Designing a minibinder against a DUF5071 protein

A surface that mixes aromatic and aliphatic side chains with acids and bases poses two chemical problems at once. A binder has to fit the nonpolar parts closely enough to displace water, while offering a partner to any polar group it buries along the way. That is the problem at this largely helical site on a DUF5071 domain-containing protein from Hyphomicrobiales.

The target sequence is: MIDVKGLIPRDKHDLDAVTTIQEAGYPAIAPILDELMEWTADGNWPVAHPLARFLSTLGRPIIEPVLRVLRGDDPTFKYFCLVTIVSALPVDVLKALESDLRRLAVNPSRWDKAEGVHEEAEAALLRLRS

The starting minibinder, 76 residues long, is: MSERQRAIVARLRNIKELDPELYEEIFNPDGSLKPELDNEEVLKELERAFFAVLASGGSEEAREEFKRKAERVLSQ

Backbone model:
Amino acid sequence: MIDVKGLIPRDKHDLDAVTTIQEAGYPAIAPILDELMEWTADGNWPVAHPLARFLSTLGRPIIEPVLRVLRGDDPTFKYFCLVTIVSALPVDVLKALESDLRRLAVNPSRWDKAEGVHEEAEAALLRLRS
Amino acid sequence: MSERQRAIVARLRNIKELDPELYEEIFNPDGSLKPELDNEEVLKELERAFFAVLASGGSEEAREEFKRKAERVLSQ
Repeated sequence: MIDVKGLIPRDKHDLDAVTTIQEAGYPAIAPILDELMEWTADGNWPVAHPLARFLSTLGRPIIEPVLRVLRGDDPTFKYFCLVTIVSALPVDVLKALESDLRRLAVNPSRWDKAEGVHEEAEAALLRLRS
Repeated sequence: MSERQRAIVARLRNIKELDPELYEEIFNPDGSLKPELDNEEVLKELERAFFAVLASGGSEEAREEFKRKAERVLSQ
């Protein structure tokens, strides 16, 4: 059994790890999926965007990790999740997020609103209506 | 400056460590935002342009697009 924990980026600059993760693919990286999500929490980290792009290709397996972020209490993580992962999801996967996107758009916390989470949720909802 | 603008500016300050040349395009030497850029839609556009720089691995094309967007506003 391959120990995929060794694939987790060691720091925000570990782009070689992101390349190895992409090559290993899903389902091989499934055991570390939550750890990989956390490395997208700050969109200014060099690893965040290429990792987020990879995660957006996984289909249904990414739904629950994304929901845990959107239902959490970290507005900045919600913002980056919406702009890097959710924005790249295929519509059939994005549809699974619809009720949570509506909640964020209609009833944002003060902190979510300050970060722009509600506006990014609205943008995602528009994609569902196209 | 609104709460939303402050949040965007706070995120843009991270550019300093990652790409000092692009940071200097939008911040003064004392760390203040260039006042011409203090507009919510401009700041959103700059942040999205910087995300494109990061997503491209720092391509010259994306970096030039960031500069062009900033300079368009600064030259008015």

All structures and binding outcomes here are computed, not measured. In each round a script changes the template, meaning the best design so far, and only a variant that improves on it takes its place. Target residues are always identified as such, and all others belong to the binder.

Round 1 changes Asn14 to Gly and Glu17 to Ala, and versus the starting template the variant is predicted to bind about equally well. Both positions lie in helix 1. Neither design can be placed reliably on the target, so there are no contacts to interpret, and the template stays.

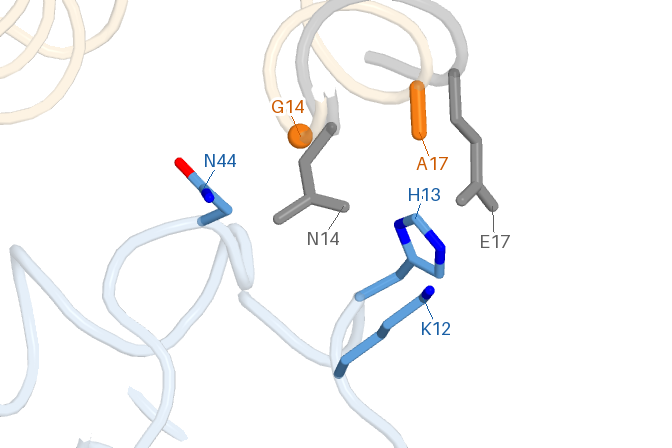
Asn14 to Gly and Glu17 to Ala, with old side chains in gray, new ones in orange and target Lys12, His13 and Asn44 in blue. Dashes in these pictures mark polar contacts in a single prediction; the text follows the consensus of the predictions, so the two can differ.

In round 2, with Glu3 to Ile, Arg4 to Tyr, Ala7 to Tyr and Phe51 to Met, the modelled association seems to deteriorate. Helix 1 trades two charges for hydrophobic bulk and helix 3 loses a ring, but with no dependable binding mode the cause remains open.

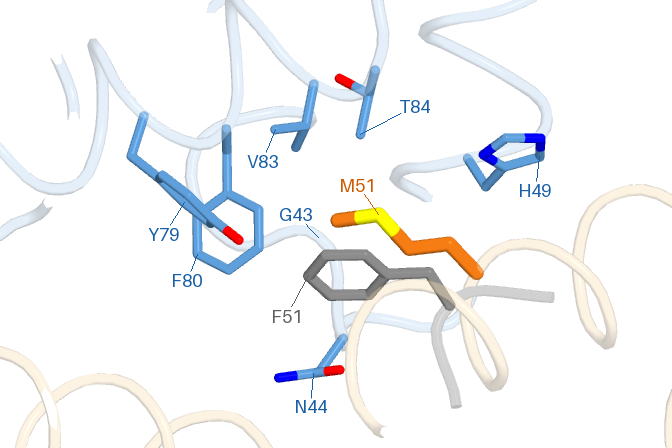
Phe51 to Met, with target residues including His49, Phe80 and Val83.

In round 3, changing Leu18 to Val and Gly58 to Phe renders the binder far stickier toward the target in the model. A defined complex emerges, with Val18 in helix 1 and Phe58 in a loop both resting against target Pro46. A proline ring offers a nonpolar face to aliphatic and aromatic groups alike, so the pair plausibly supplies an anchor, though their shares cannot be separated. Both enter the template.

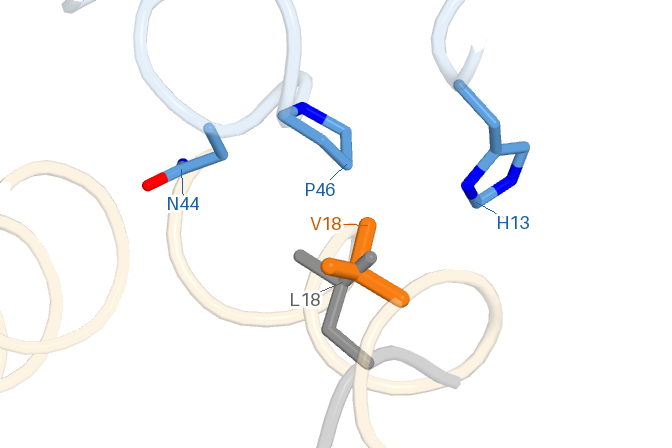
Leu18 to Val, with target His13, Asn44 and Pro46.

After Ala7 to Tyr and Asn14 to His in round 4, the binder is expected to lose affinity relative to the template. Tyr7 keeps the alanine's contact with target Glu115 and reaches target Ala114, while His14 lies against target Asn44 as the asparagine did. Glu3 and Phe51 also gain packing, so the contacts do not explain the loss.

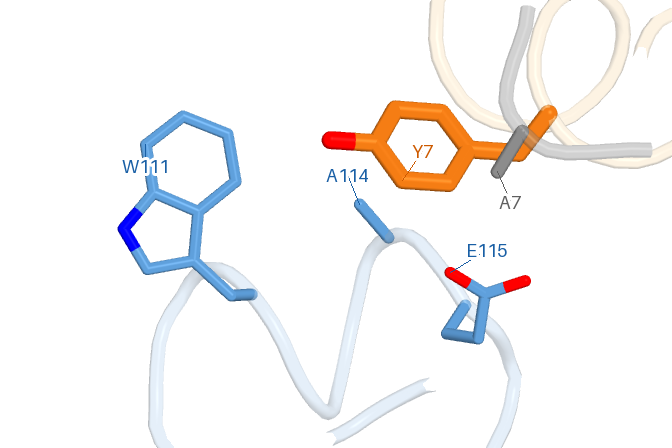
Ala7 to Tyr, with target Trp111, Ala114 and Glu115.

The round 5 variant, Arg11 to Val with Phe51 to Ser, is predicted to be a far weaker binder than the template. In the template, Arg11 of helix 1 lies against target Tyr79 and Phe80, forms a salt bridge with target Glu115 and hydrogen bonds to that residue's backbone. Phe51 covers target His49, Phe80 and Val83. Valine lacks arginine's reach and charge, and serine offers little nonpolar surface, so either change could explain why the binder no longer has a settled position.

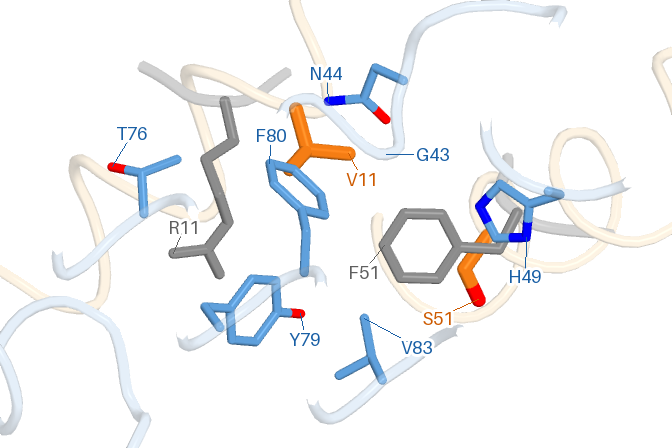
Arg11 to Val and Phe51 to Ser, laid onto the template's pose, with target residues including His49, Tyr79, Phe80 and Val83.

Round 6 changes Asn14 to Gly and Gly57 to Tyr, and versus the template the result is predicted to bind better. Gly14 only grazes target Asn44, where the asparagine was packed. In the loop, Tyr57 reaches target Leu15 and Pro50 from a position that had no lasting contact. The added ring seems the likelier contributor, though it is not tested alone here. Both changes are kept.

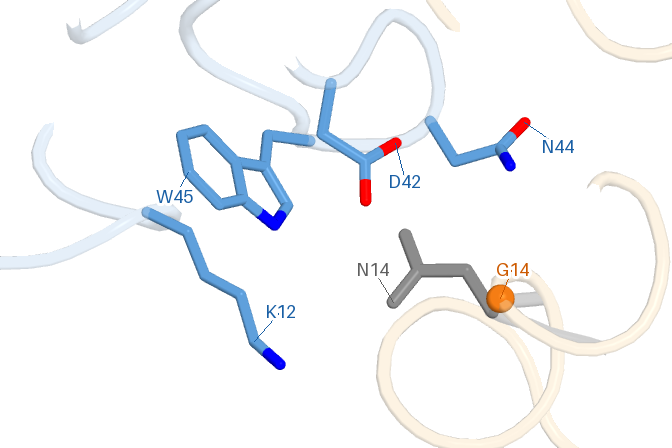
Asn14 to Gly, with target Lys12, Asp42, Asn44 and Trp45.

With Phe51 to Val alone in round 7, the computed association seems to deteriorate sharply. The ring that spanned target His49, Phe80 and Val83 is gone, and the binder cannot be docked with confidence. Valine is presumably too short to support this arrangement, and the template keeps Phe51.

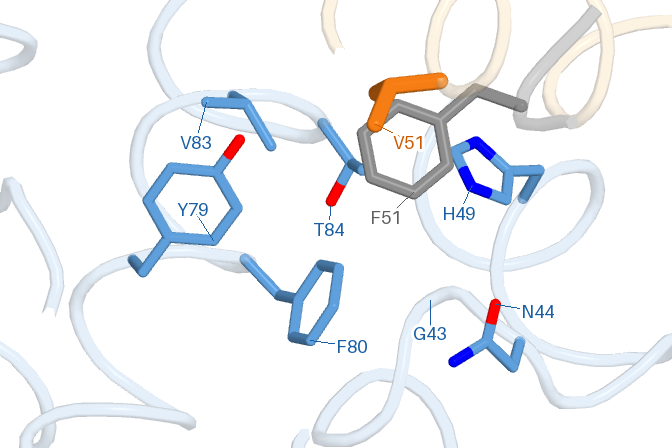
Phe51 to Val, with target residues including His49, Tyr79, Phe80 and Val83.

In round 8, the combination of Ala10 to Arg, Ile26 to Val, Val42 to Ala and Phe51 to Val renders the modelled binder stickier toward the target. Arg10 in helix 1 forms a salt bridge with target Glu115, where alanine had no steady partner. Positions 26 and 42, in helices 2 and 3, stay off the interface. The binder also shifts: Val51 retains only target Val83, Leu54 moves onto target Phe80 and Val83, and Val18 gains target Asn44. Target Glu119 loses both its salt bridge with Lys44 and its unfavorable proximity to Glu40.

The valine that was so costly alone is thus tolerated in this company, perhaps because Leu54 takes over some of the ring's packing while Arg10 steadies the new position. All four changes go forward.

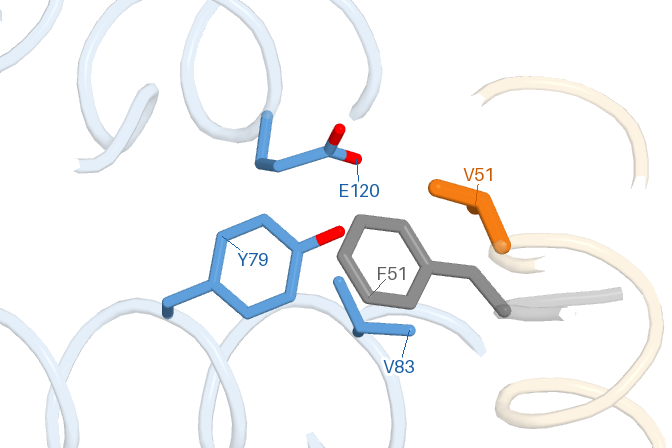
Phe51 to Val, with the old binder laid onto the new pose beside target Tyr79, Val83 and Glu120.

After Val18 to Tyr and Ala55 to Thr in round 9, the prediction is a large loss in affinity. Tyr18 keeps the valine's packing against target Asn44, Trp45 and Pro46 and adds hydrogen bonds to the backbone of the first two. In helix 3, however, position 55 loses its light touch on target Val83 and Ser87, and Leu54 comes off target Phe80 and Val83. The new hydrogen bonds apparently do not repay the lost hydrophobic packing.

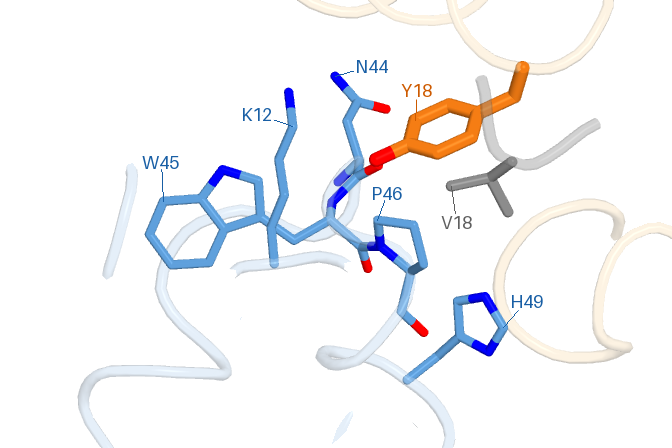
Val18 to Tyr, with target residues including Asn44, Trp45 and Pro46.

The round 10 variant, Ala7 to Val with Val18 to Trp, is about the same as the template in predicted binding. Val7 sits more firmly on target Glu115, and Trp18 hydrogen bonds to target Asn44 but gives up target Trp45 and Pro46. Elsewhere, Arg10 gains a hydrogen bond to target Thr76 and Arg11 leaves target Phe80. Gains and losses seem to cancel, and neither change is kept.

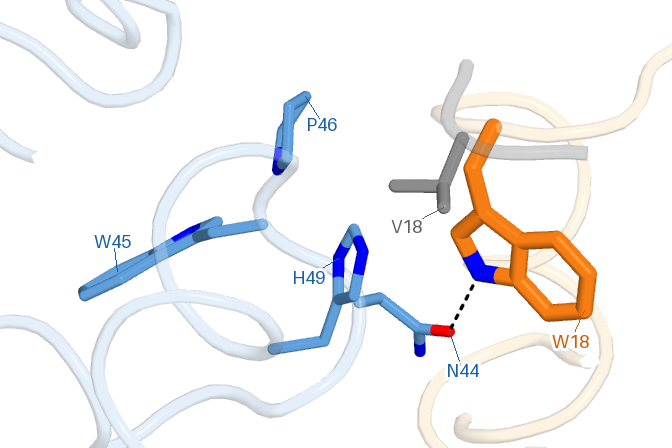
Val18 to Trp, with target Asn44, Trp45, Pro46 and His49.

Round 11 changes Glu17 to Gln, and versus the template it is computed to bind about equally well. A salt bridge with target Lys12 gives way to glancing contacts with target Lys12, His13 and Pro46. That ion pair seems to be worth little, as is common when water competes for both charges. Glu17 stays.

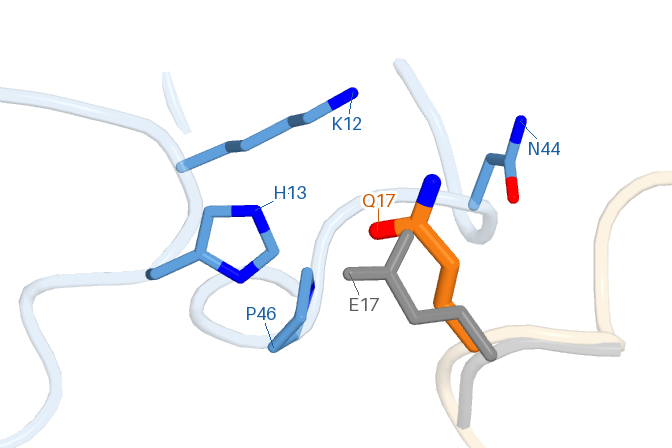
Glu17 to Gln, with target Lys12, His13, Asn44 and Pro46.

With Arg4 to Gln, Arg10 to Asp, Glu17 to Arg and Phe58 to Ile in round 12, the modelled association seems to deteriorate severely. No reliable complex remains. The helix 1 changes remove salt bridges with target Glu119, Glu115 and Lys12, respectively, and the two charge reversals would set like charges together in the old arrangement. The loop also loses the ring that lay on target His49. Electrostatic mismatch is a reasonable suspect, but no single change can be blamed.

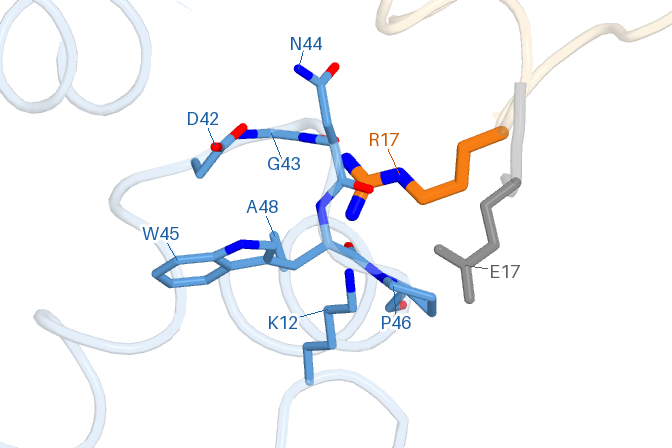
Glu17 to Arg, laid onto the template's pose, with target residues including Lys12, Asp42 and Asn44.

In round 13, changing Gly14 to Asn, Val51 to Ile, Ala55 to Phe and Tyr57 to Gly is predicted to render the binder far less sticky. Asn14, Ile51 and Phe55 all find packing, against target Asn44, Val83 and Ala88 respectively. Gly57, though, replaces nothing of the tyrosine, which in this template nestles among target His49, Ala52, Arg53 and Thr84 and hydrogen bonds to target Ser56 and the backbone of target Thr84. That loss, along with Leu54 leaving target Phe80 and Val83, probably outweighs the gains.

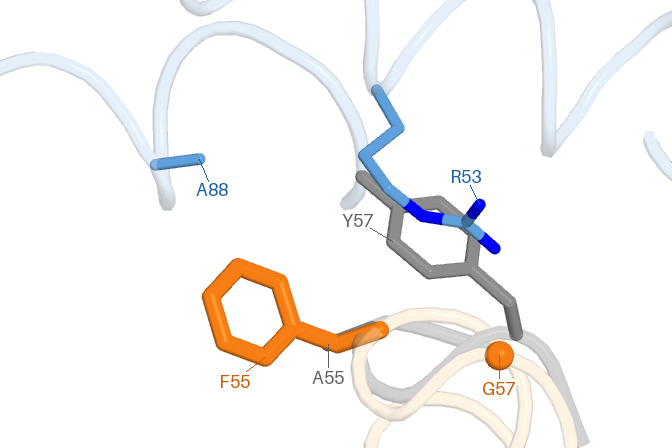
Tyr57 to Gly and Ala55 to Phe, with the old binder laid onto the new pose beside target Arg53 and Ala88.

After Ala7 to Val and Leu54 to Gln in round 14, the binder is expected to show a large loss in affinity. Val7 lies against target Ala114 and Glu115. Gln54 abandons the leucine's place on target Phe80 and Val83, instead touching target His49 and hydrogen bonding to target Asn44 and the backbone of target Gly43. Val18 loses packing too. Since Val7 was tolerated in round 10, albeit with a different partner, suspicion falls on replacing leucine with an amide at a nonpolar patch.

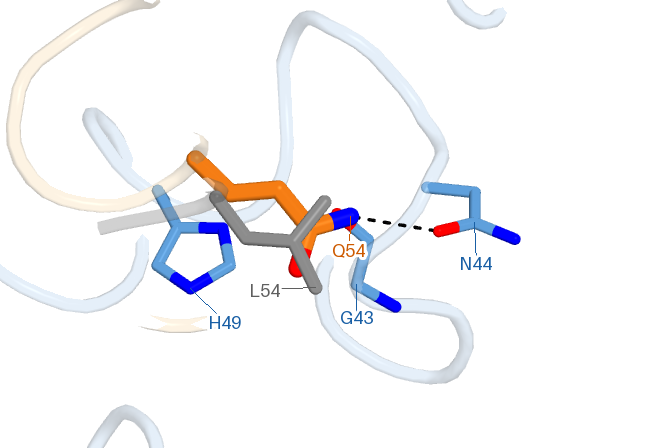
Leu54 to Gln, with the old binder laid onto the new pose beside target Gly43, Asn44 and His49.

The round 15 variant, Glu3 to Met with Arg11 to Ile, is computed to be a far weaker binder than the template. Its placement becomes uncertain. Methionine cannot reproduce the salt bridge from Glu3 to target Arg110, nor can isoleucine both cover target Tyr79 and Phe80 and bond to target Glu115. The echo of round 5 points to Arg11, although each time a second change accompanies it.

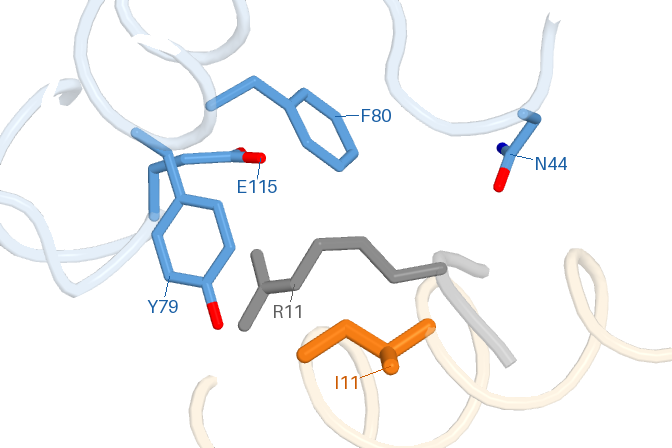
Arg11 to Ile, laid onto the template's pose, with target Asn44, Tyr79, Phe80 and Glu115.

Round 16 changes Ile15 to His, Glu17 to Ile, Val18 to Gln and Leu54 to Asn, and versus the template the variant is predicted to bind far worse. Position 15 brushes target Asn44 either way, while Ile17 forfeits the salt bridge with target Lys12. Gln18 keeps only target Asn44, Asn54 merely skims target His49, Val83 and Thr84, and Tyr57 loses its hydrogen bond to target Ser56. Polar groups at two hydrophobic contact points, 18 and 54, are the likeliest cause.

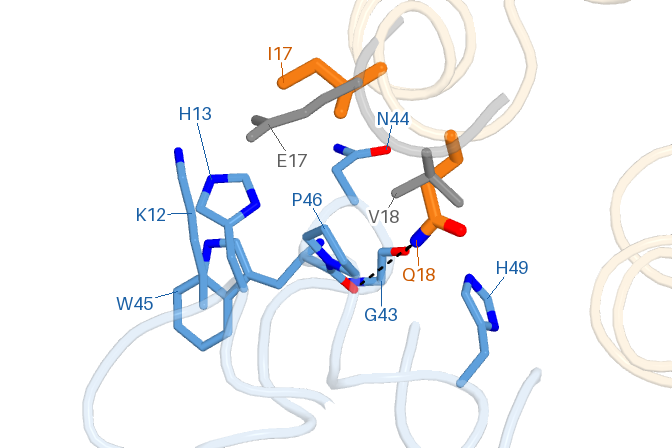
Val18 to Gln and Glu17 to Ile, with target residues including Lys12, Asn44, Trp45 and Pro46.

With Glu71 to Arg in round 17, the predicted association seems to improve. This helix 4 position makes no persistent contact with the target before or after, so the contacts offer no explanation. Longer-range electrostatics or an effect on the binder's own fold is conceivable. Arg71 joins the template.

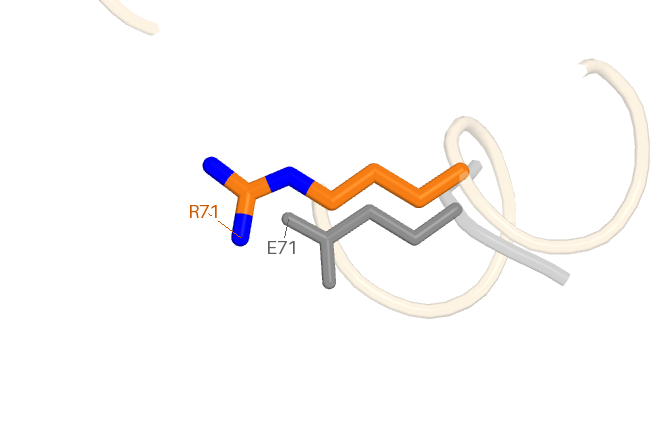
Glu71 to Arg, with no target residue near enough to be drawn.

In round 18, Tyr57 to Met renders the binder far less sticky toward the target in the model. Methionine still meets target His49 and Arg53 and picks up target Pro50, but it loses target Ala52 and Thr84 and the tyrosine's hydrogen bonds. This single change isolates position 57 and suggests that hydrophobic bulk is not enough there: the site seems to suit a rigid ring tipped with a hydroxyl. Tyr57 is retained.

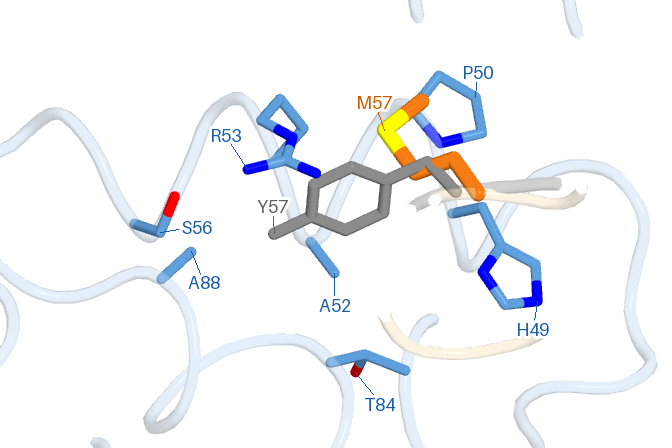
Tyr57 to Met, with target residues including His49, Pro50, Arg53, Ser56 and Thr84.

The best design overall is the template from round 17, which has a confidently modelled interface and is predicted to bind far better than the start. It carries Arg10, Gly14, Val18, Val26, Ala42, Val51, Tyr57, Phe58 and Arg71.

Its sequence is: MSERQRAIVRRLRGIKEVDPELYEEVFNPDGSLKPELDNEEALKELERAFVAVLASYFSEEAREEFKRKARRVLSQ

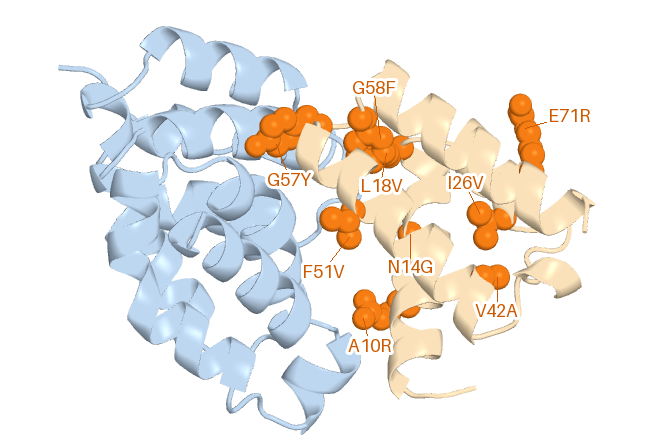
The whole final complex, with the target in pale blue, the binder in pale orange and side chains that differ from the start as orange spheres.

For this target, the predictions favor a hydrophobic center flanked by matched polar contacts. The clearest preference is for tyrosine at 57, packed among target His49, Ala52, Arg53 and Thr84 and hydrogen bonded to target Ser56 and the backbone of target Thr84. Target Phe80 and Val83 want nonpolar cover, from Phe51 in the earlier arrangement or from Leu54 with Val51 in the later one. Valine at 18 suits target Asn44 and Pro46, with no gain seen in variants carrying larger rings there, and Phe58 adds packing against target His49.

Along helix 1, the predictions favor arginines at 10 and 11 facing target Glu115, with Arg11 also lying across target Tyr79 and Phe80. Further salt bridges join Glu3 to target Arg110, Arg4 to target Glu119 and, from helix 3, Arg48 to target Glu120, though none is tested alone. The charge at 17 appears dispensable, while arginine at 71 is favored without touching the target. The things to avoid are polar replacements for Leu54, aliphatic ones for Arg11, reversed charges along helix 1, loss of Tyr57, and shrinking position 51 with nothing to take over its packing. New hydrogen bonds that come at the expense of the hydrophobic center are predicted to be a poor trade.